The target is small ubiquitin-related modifier (SUMO).

Target sequence: MADEKPKEGVKTENDHINLKVAGQDGSVVQFKIKSHTPLSKLMKAYCERQGLTTRQIRFRFDGQPINETDTPAQLEMEDEDTIDVFQQQTGGLISWCIKKIRV

Starting nanobody binder, numbered sequentially along the chain: EVKLVESGGGLVQPGGSLRLSCAASGRSFSFDVMGWYRQTPGKQRDLVAGIFDDVVYNYGDSVKGRFTISRDNTKNTVYLQMNSLKPEDTAVYYCAAGRYDEDGDVIFEYWGQGTQVTVSS

Predicted starting complex, target first:
């Protein structure tokens, strides 16, 4: 009985996945989200938890920027995947900081 | 006038459990965001669990999945189930409710008065 239920019609409970959000300070925060929910909602929740505004940060998954309308299903995210958070460079071009996520 | 009322706090031994409840009154509406904060003396309030539309924050390093938030939208009631309590969880727990502003940032407009949780042997 690992961390999954038997397959007797219980797949709907797997619509939620757990995602980790890793900050630049080494912190890790976990959220539960439905696969079809826009990740912008997770970004907003993270900002509230951290005392940040959404205008000053960027989220990346697997090294790629996350757009506001992207969903976990669209990006093929799996349970326990990690999203990286970077601060956006103020007053200038958006900085694409390369930070690799190790699976 | 919207009023949030917390209940369920108290004294509990380490390893014990408590269930906090928070009920909204004054008008019938669902909040976009609801959450539980805690505050120890000399520290800032810390969000320990929250519901942001259909995104749930129930886990940070400090609670390691021991707390679970849930909501009854028909009653504007939110709950915090706290398991495996530790002395470090001793704090005043506040319920909060709110909305998103025009920029999409969370605004908690309503706060309860808090309920004391004390974990001590």
């Amino acid at each position: 009985m690992a961390d999954e239920k038997p397959k007797e019609g219980v797949k709907t409970e797997n619509d939620h996945i757990n995602l980790k959000v890793a900050g630049q300070d080494g912190s890790v925060v976990q959220f539960k989200i439905k696969s079809h929910t826009p990740l912008s909602k997770l970004m907003k929740a993270y900002c509230e938890r951290q005392g940040l505004t959404t205008r000053q940060i960027r989220f990346r998954f697997d090294g790629q920027p996350i757009n506001e309308t992207d969903t976990p299903a669209q990006l093929e995210m799996e349970d326990e995947d990690t999203i990286d958070v970077f601060q956006q460079q103020t007053g200038g071009l958006i900085s694409w900081c390369i930070k690799k996520i190790r699976v | 006038e919207v009023k949030l009322v917390e209940s369920g706090g108290g004294l509990v031994q380490p390893g014990g459990s408590l269930r906090l409840s928070c009920a909204a009154s004054g008008r019938s509406f669902s909040f976009d965001v609801m959450g539980w904060y805690r505050q120890t003396p000399g520290k800032q309030r810390d969000l320990v669990a929250g519901i942001f539309d259909d995104v749930v924050y129930n886990y940070g390093d400090s609670v390691k999945g021991r707390f679970t938030i849930s909501r009854d939208n028909t009653k504007n009631t939110v709950y915090l189930q706290m398991n495996s309590l530790k002395p470090e969880d001793t704090a005043v727990y506040y319920c909060a409710a709110g909305r998103y502003d025009e920029d999409g940032d969370v605004i908690f407009e309503y706060w309860g008065q808090g309920t004391q949780v004390t974990v001590s042997s």

All structures and effects on binding described here are computed predictions, and none has been tested by experiment.

Q: The starting design has no reliable modelled position on the target, so its contacts are unknown. What does F52L, in the binder's CDR2, do?

A: Predicted affinity falls. Leucine keeps the position hydrophobic but gives up the aromatic ring. The variant has no reliable placement either, so contacts cannot explain the drop, and the start remains the working design.

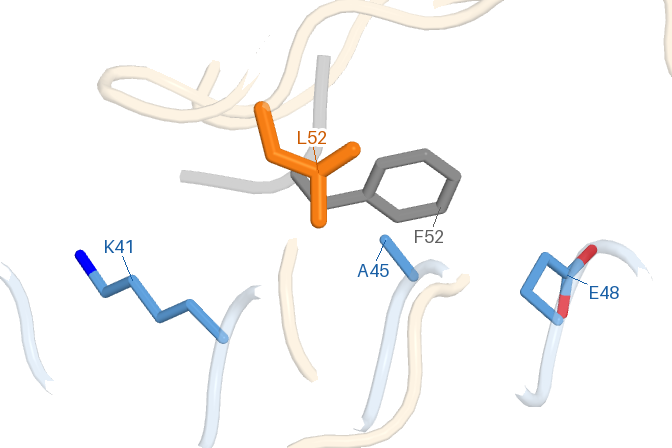
F52L is shown with target K41, A45 and E48, with the old side chain in gray, the new one in orange and target residues in blue. Throughout, dashed lines are the polar contacts of just the one model drawn; the text goes by what most predictions agree on, which may be fewer bonds.

Q: V56I enlarges a CDR2 side chain, and D105I replaces an acidic CDR3 residue with a hydrophobic one. How does the pair fare?

A: Predicted affinity decreases. The binder's placement stays uncertain, and the effects of the two substitutions cannot be separated. Neither is kept.

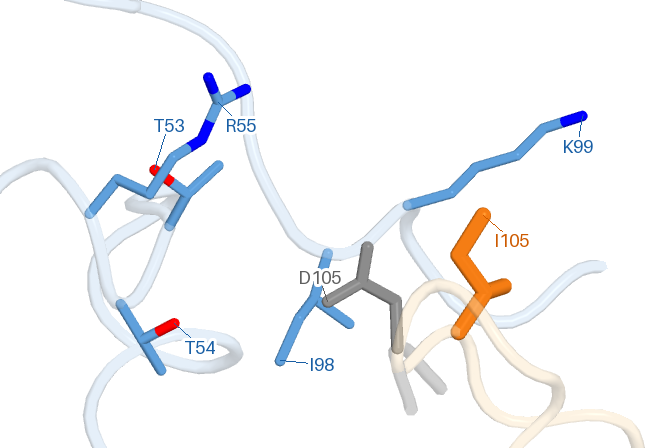
D105I is shown with target T53, T54, R55, I98 and K99.

Q: What happens with F52W, which puts a larger aromatic side chain in CDR2?

A: Predicted affinity falls, and F52 stays. Both a smaller and a larger side chain now trail phenylalanine, though there is no dependable interface to show why.

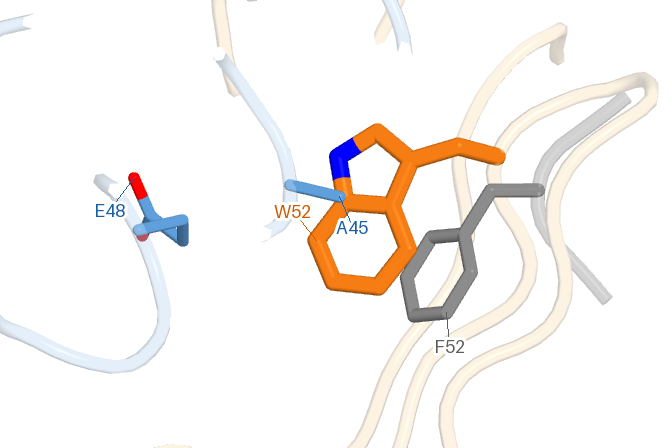
F52W is shown with target A45 and E48.

Q: D53L removes a negative charge from CDR2, while Y100F removes a hydroxyl from CDR3. What is their joint effect?

A: There is a decrease in predicted affinity. Making both loops less polar does not produce a well-defined complex, and the pair is dropped.

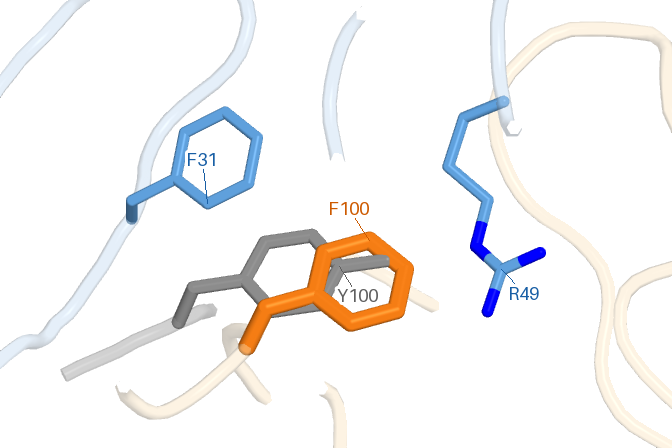
Y100F is shown with target F31 and R49, with the old binder overlaid on the new pose.

Q: What follows from two CDR3 substitutions, D105H, which trades a carboxylate for an imidazole ring, and F108N, which trades an aromatic ring for a small amide?

A: Predicted affinity falls. The model offers no trustworthy contacts to account for this, and the working design is unchanged.

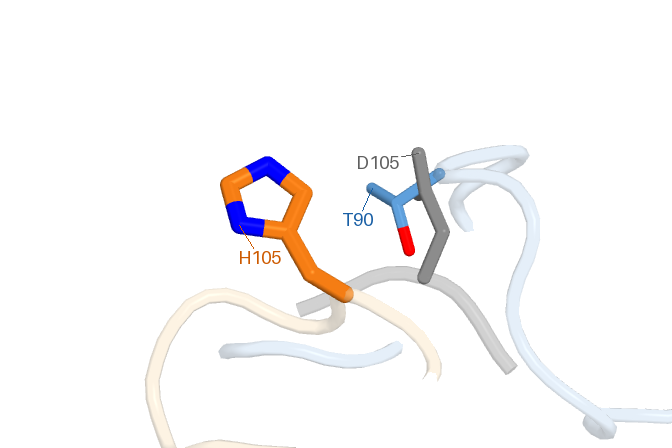
D105H is shown with target T90, with the old binder overlaid on the new pose.

Q: How does F52L in CDR2 behave alongside V106P, which restricts the CDR3 backbone?

A: Predicted affinity decreases, and both are discarded. The binding arrangement is still unresolved. Since F52L is unfavorable alone, this says little about the proline.

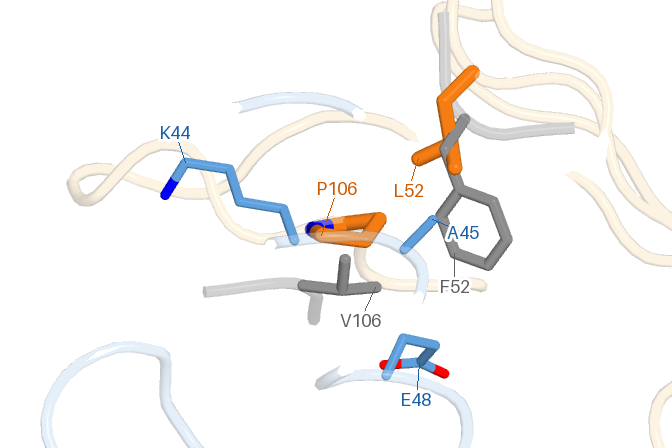
F52L and V106P are shown with target K44, A45 and E48.

Q: What does the CDR3 substitution D105H do by itself?

A: Predicted affinity falls, again without a settled placement. The histidine is therefore unfavorable even without F108N, and D105 stays.

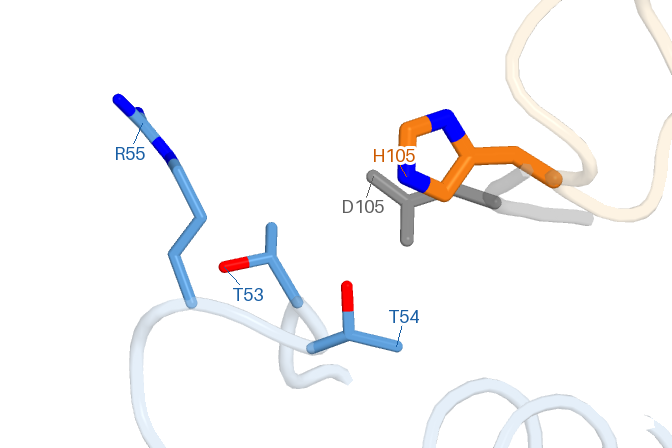
D105H is shown with target T53, T54 and R55.

Q: V56W replaces a small, branched CDR2 side chain with a large, rigid one. How does it compare?

A: Predicted affinity decreases, so valine stays. The added hydrophobic surface does not give the binder a definite site, and the cause of the drop is unclear.

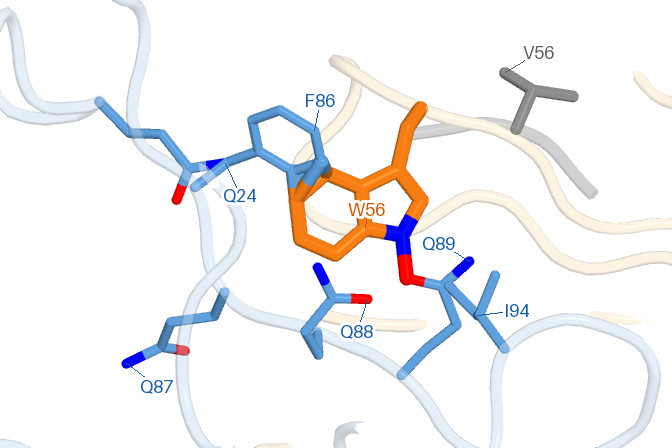
V56W is shown with target Q24, F86, Q87, Q88, Q89 and I94, with the old binder overlaid on the new pose.

Q: What comes of reversing a CDR3 charge with D105R?

A: Predicted affinity falls, and the start is still the working design. Every variant lacking this aspartate has fared worse, but the models are too uncertain to name a partner for it.

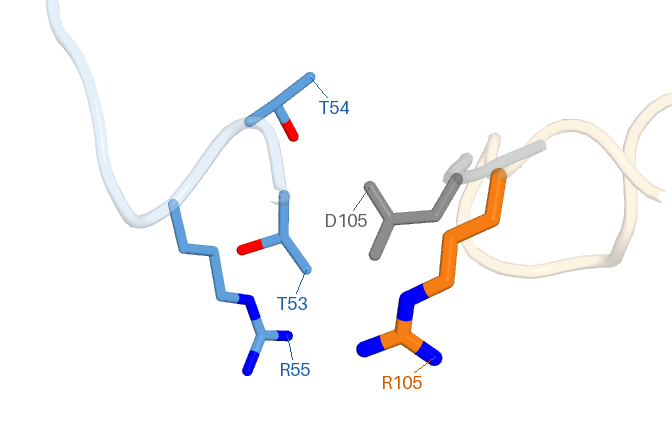
D105R is shown with target T53, T54 and R55.

Q: In CDR2, Y57F removes a hydroxyl and N58M replaces a polar amide with a flexible hydrophobic chain. Neither old residue has known contacts. What does the pair do?

A: Predicted affinity rises, and this variant becomes the working design. The binder now has a well-defined place on the target. Its F57 lies against target K32, and their backbones share a hydrogen bond, while its M58 rests against target V29, F31 and R49.

CDR2 appears to pair with the edge of a target strand, and methionine plausibly suits the nonpolar patch beside that strand better than asparagine does. This variant alone cannot divide the credit between the substitutions.

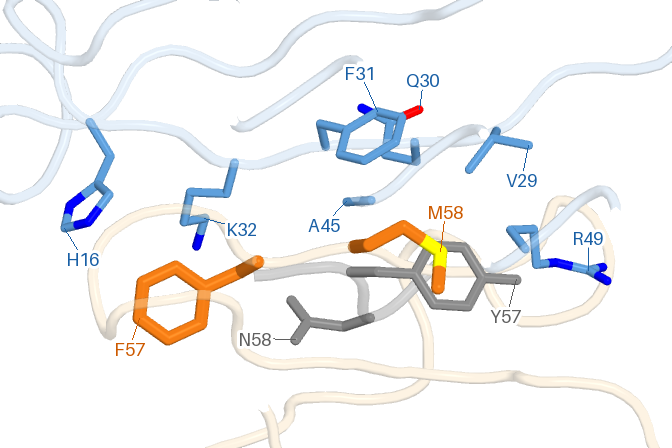
Y57F and N58M are shown with target H16, V29, Q30, F31, K32, A45 and R49.

Q: Binder Y59 in CDR2 makes a backbone hydrogen bond with target Q30, and binder Y100 in CDR3 leans on target K44. What happens with Y59R and Y100R together?

A: Predicted affinity falls sharply, and neither is kept. The binder loses its defined placement. Two new positive charges may be unwelcome on a target face bearing K41, K44 and R49, although the loss of either aromatic ring could also matter.

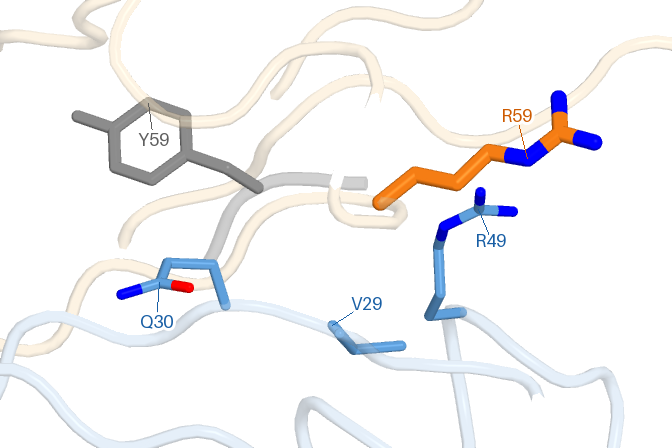
Y59R is shown with target V29, Q30 and R49, with the variant overlaid on the earlier design's pose.

Q: In the working design, F52 of CDR2 sits against target A45, on a helix. What does F52L do in this setting?

A: Predicted affinity decreases greatly, and the modelled complex becomes unreliable. Alanine's small side chain leaves room on the helix surface, which a flat ring may cover better than a branched leucine. F52 is retained.

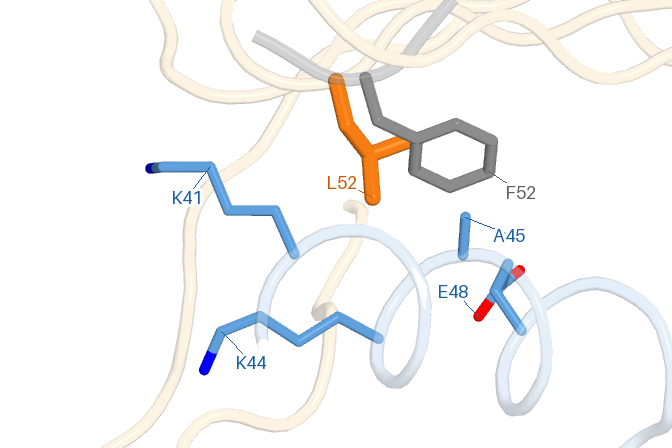
F52L is shown with target K41, K44, A45 and E48.

Q: Binder V33, in CDR1, makes no consistent contact with the target. What is the effect of V33S, which makes it smaller and polar?

A: Predicted affinity increases greatly, and V33S joins the working design. S33 has no consistent target contact either, and the differences appear in CDR3. The backbones of binder D103 and G104 gain hydrogen bonds to target K44. Meanwhile, binder Y100 leaves that lysine, and binder D105 loses its contact with target T53 and its hydrogen bond to the backbone of target T54.

The effect seems indirect: serine may let CDR3 settle differently against the helix.

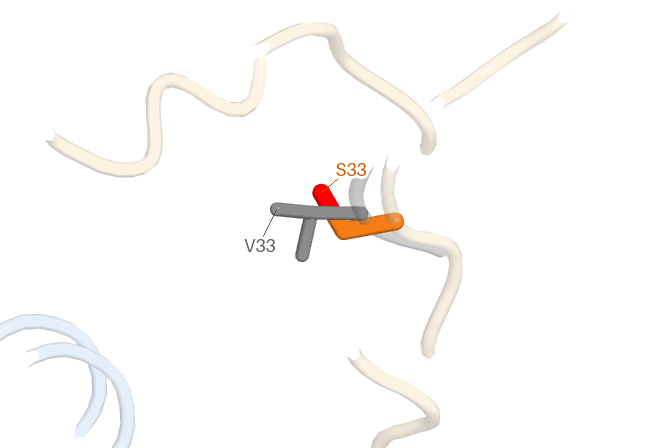
V33S is shown, with no target residue close enough to be drawn.

Q: Binder F57 in CDR2 shares a backbone hydrogen bond with target K32. What happens when F57Y restores the original tyrosine?

A: Predicted affinity falls steeply, and the binder no longer has a dependable position. F57 stays. This reversal isolates position 57 and shows that phenylalanine matters in the current design. Tyrosine could make the same backbone bond, so that contact does not explain the result. Its hydroxyl may be hard to accommodate in this arrangement.

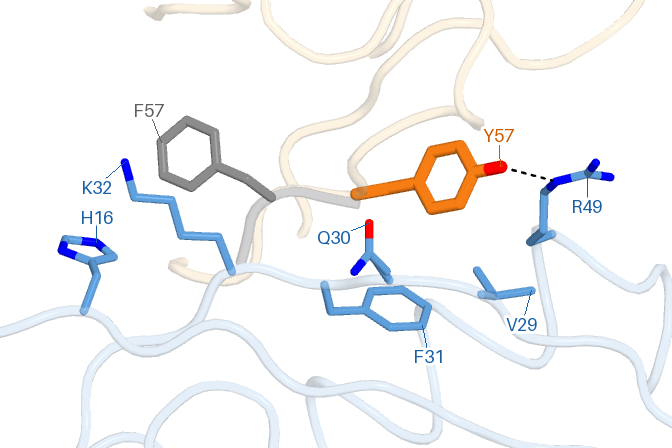
F57Y is shown with target H16, V29, Q30, F31, K32 and R49.

Q: Binder V56 in CDR2 touches target F31, I33 and K41, where strand and helix meet. How does V56M fare?

A: Predicted affinity rises, and M56 is carried forward. It keeps valine's partners and also reaches target L42. Elsewhere, binder Y100 gains a hydrogen bond to target K41, while binder G104 loses its bond to target K44.

A long, flexible side chain probably fits farther into this hydrophobic groove. Bulk alone may not suffice, given the drop with V56W, though that variant comes from a design with no settled placement.

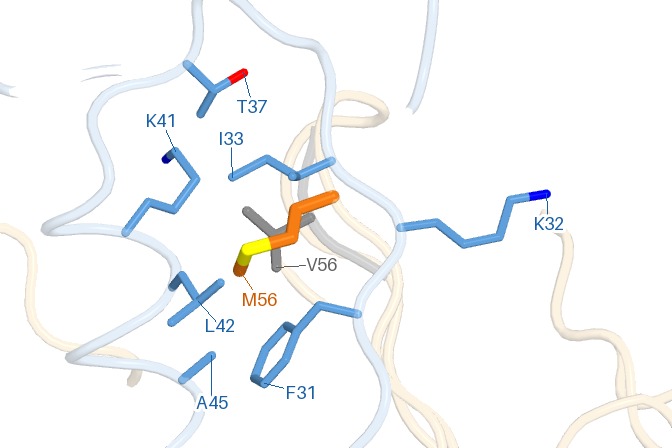
V56M is shown with target F31, K32, I33, T37, K41, L42 and A45.

Q: Binder F108 in CDR3 lies against target E48 on the helix. What does F108S do?

A: There is a large decrease in predicted affinity, so F108 stays. Serine makes no lasting contact with the target. Binder Y100 gives up its hydrogen bond to target K41 and instead touches and hydrogen bonds to target E48. In the binder framework, D46 loses a salt bridge and L47 a backbone hydrogen bond, both to target R49.

The ring probably covers the nonpolar stem of the glutamate and helps hold the neighboring interface in place. The new hydrogen bond does not appear to compensate.

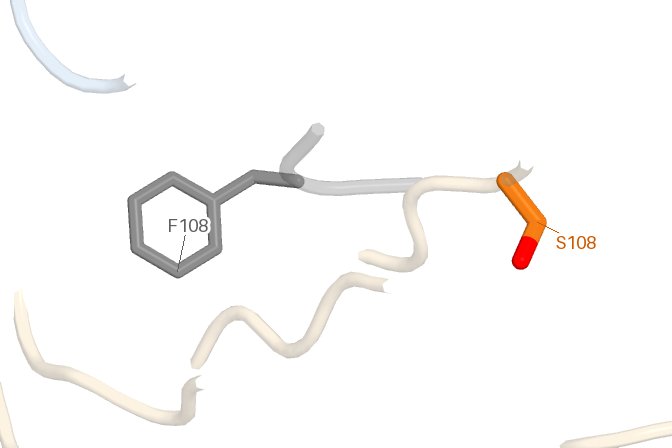
F108S is shown with the old binder overlaid on the new pose and no target residue close enough to be drawn.

Q: With S33 and M56 in place, binder F52 still rests on target A45. What does F52L do now?

A: Predicted affinity falls sharply, and the placement becomes uncertain. F52 is kept. Leucine is unfavorable in each background tried, which suggests that this position depends on shape as well as hydrophobicity.

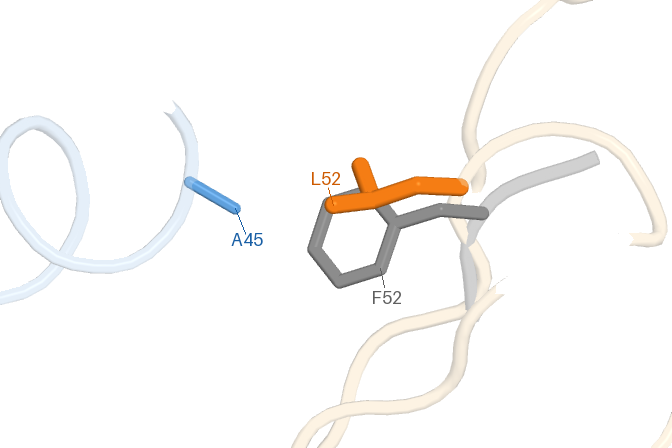
F52L is shown with target A45.

Q: Binder Y100 in CDR3 hydrogen bonds to target K41. What follows from Y100I, which leaves a purely aliphatic side chain?

A: Predicted affinity is essentially unchanged, and the working design keeps Y100. Isoleucine only grazes target K41, and the backbone bond from binder D103 to target K44 also disappears. These bonds may contribute little, perhaps because flexible surface lysines can bond to water instead.

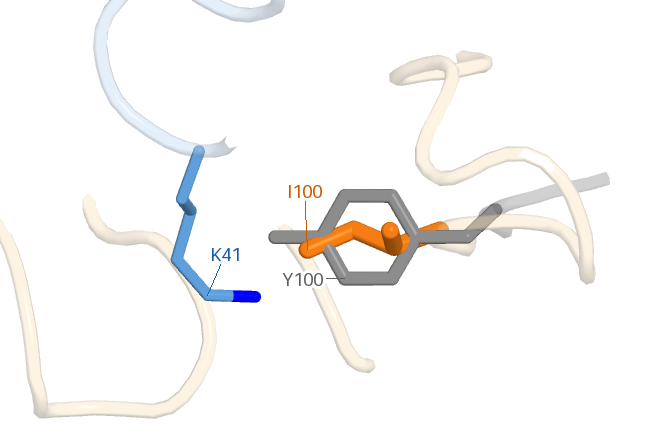
Y100I is shown with target K41.

Q: In CDR2, M56 contacts target F31, I33, K41 and L42, and Y59 pairs with the backbone of target Q30. What do M56F and Y59F do together?

A: Predicted affinity decreases greatly, no reliable complex remains, and both are discarded. A rigid ring at position 56 may not fit where methionine can bend, which would agree with V56W. The missing hydroxyl at position 59 could also be responsible, since neither substitution is tried alone.

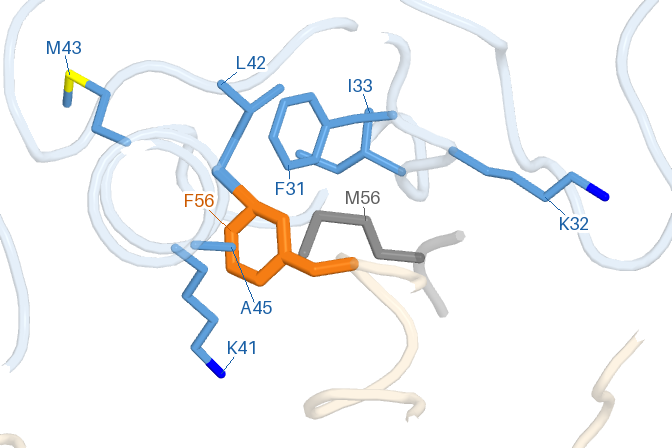
M56F is shown with target F31, K32, I33, K41, L42, M43 and A45.

The best design overall carries V33S, V56M, Y57F and N58M. Its predicted affinity is far above that of the start, and its interface is modelled with confidence.

Final sequence: EVKLVESGGGLVQPGGSLRLSCAASGRSFSFDSMGWYRQTPGKQRDLVAGIFDDVMFMYGDSVKGRFTISRDNTKNTVYLQMNSLKPEDTAVYYCAAGRYDEDGDVIFEYWGQGTQVTVSS

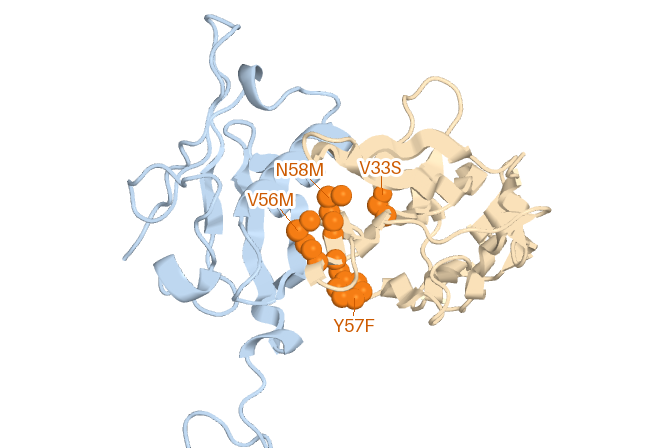
The whole final complex is shown with the target in pale blue, the binder in pale orange and the side chains that differ from the start as orange spheres.

The predictions favor a binder whose CDR2 runs along the target's strand, with the backbones of binder V55, F57 and Y59 bonding to those of target K34, K32 and Q30, respectively. They favor phenylalanine at binder position 57, flanked by flexible hydrophobic side chains facing the groove between strand and helix. Binder M56 reaches target F31, I33 and L42, and binder M58 meets target V29, F31, A45 and R49, though its separate contribution is untested.

Along the helix, the predictions favor phenylalanine at binder positions 52 and 108, against target A45 and E48, respectively. Polar contacts surround these rings: binder D53 and D46 form salt bridges with target K41 and R49, and binder Y37 hydrogen bonds to target E48, although no variant isolates these residues. Away from the interface, a small polar serine is preferred to valine at binder position 33, while position 100 accepts either tyrosine or isoleucine.

The binder substitutions to avoid, by these predictions, are leucine or tryptophan at 52, tyrosine at 57 and serine at 108. Large aromatic rings at 56, paired arginines at 59 and 100, and replacements for D105 also look unfavorable, with the caution that this evidence comes from combined substitutions or uncertain complexes.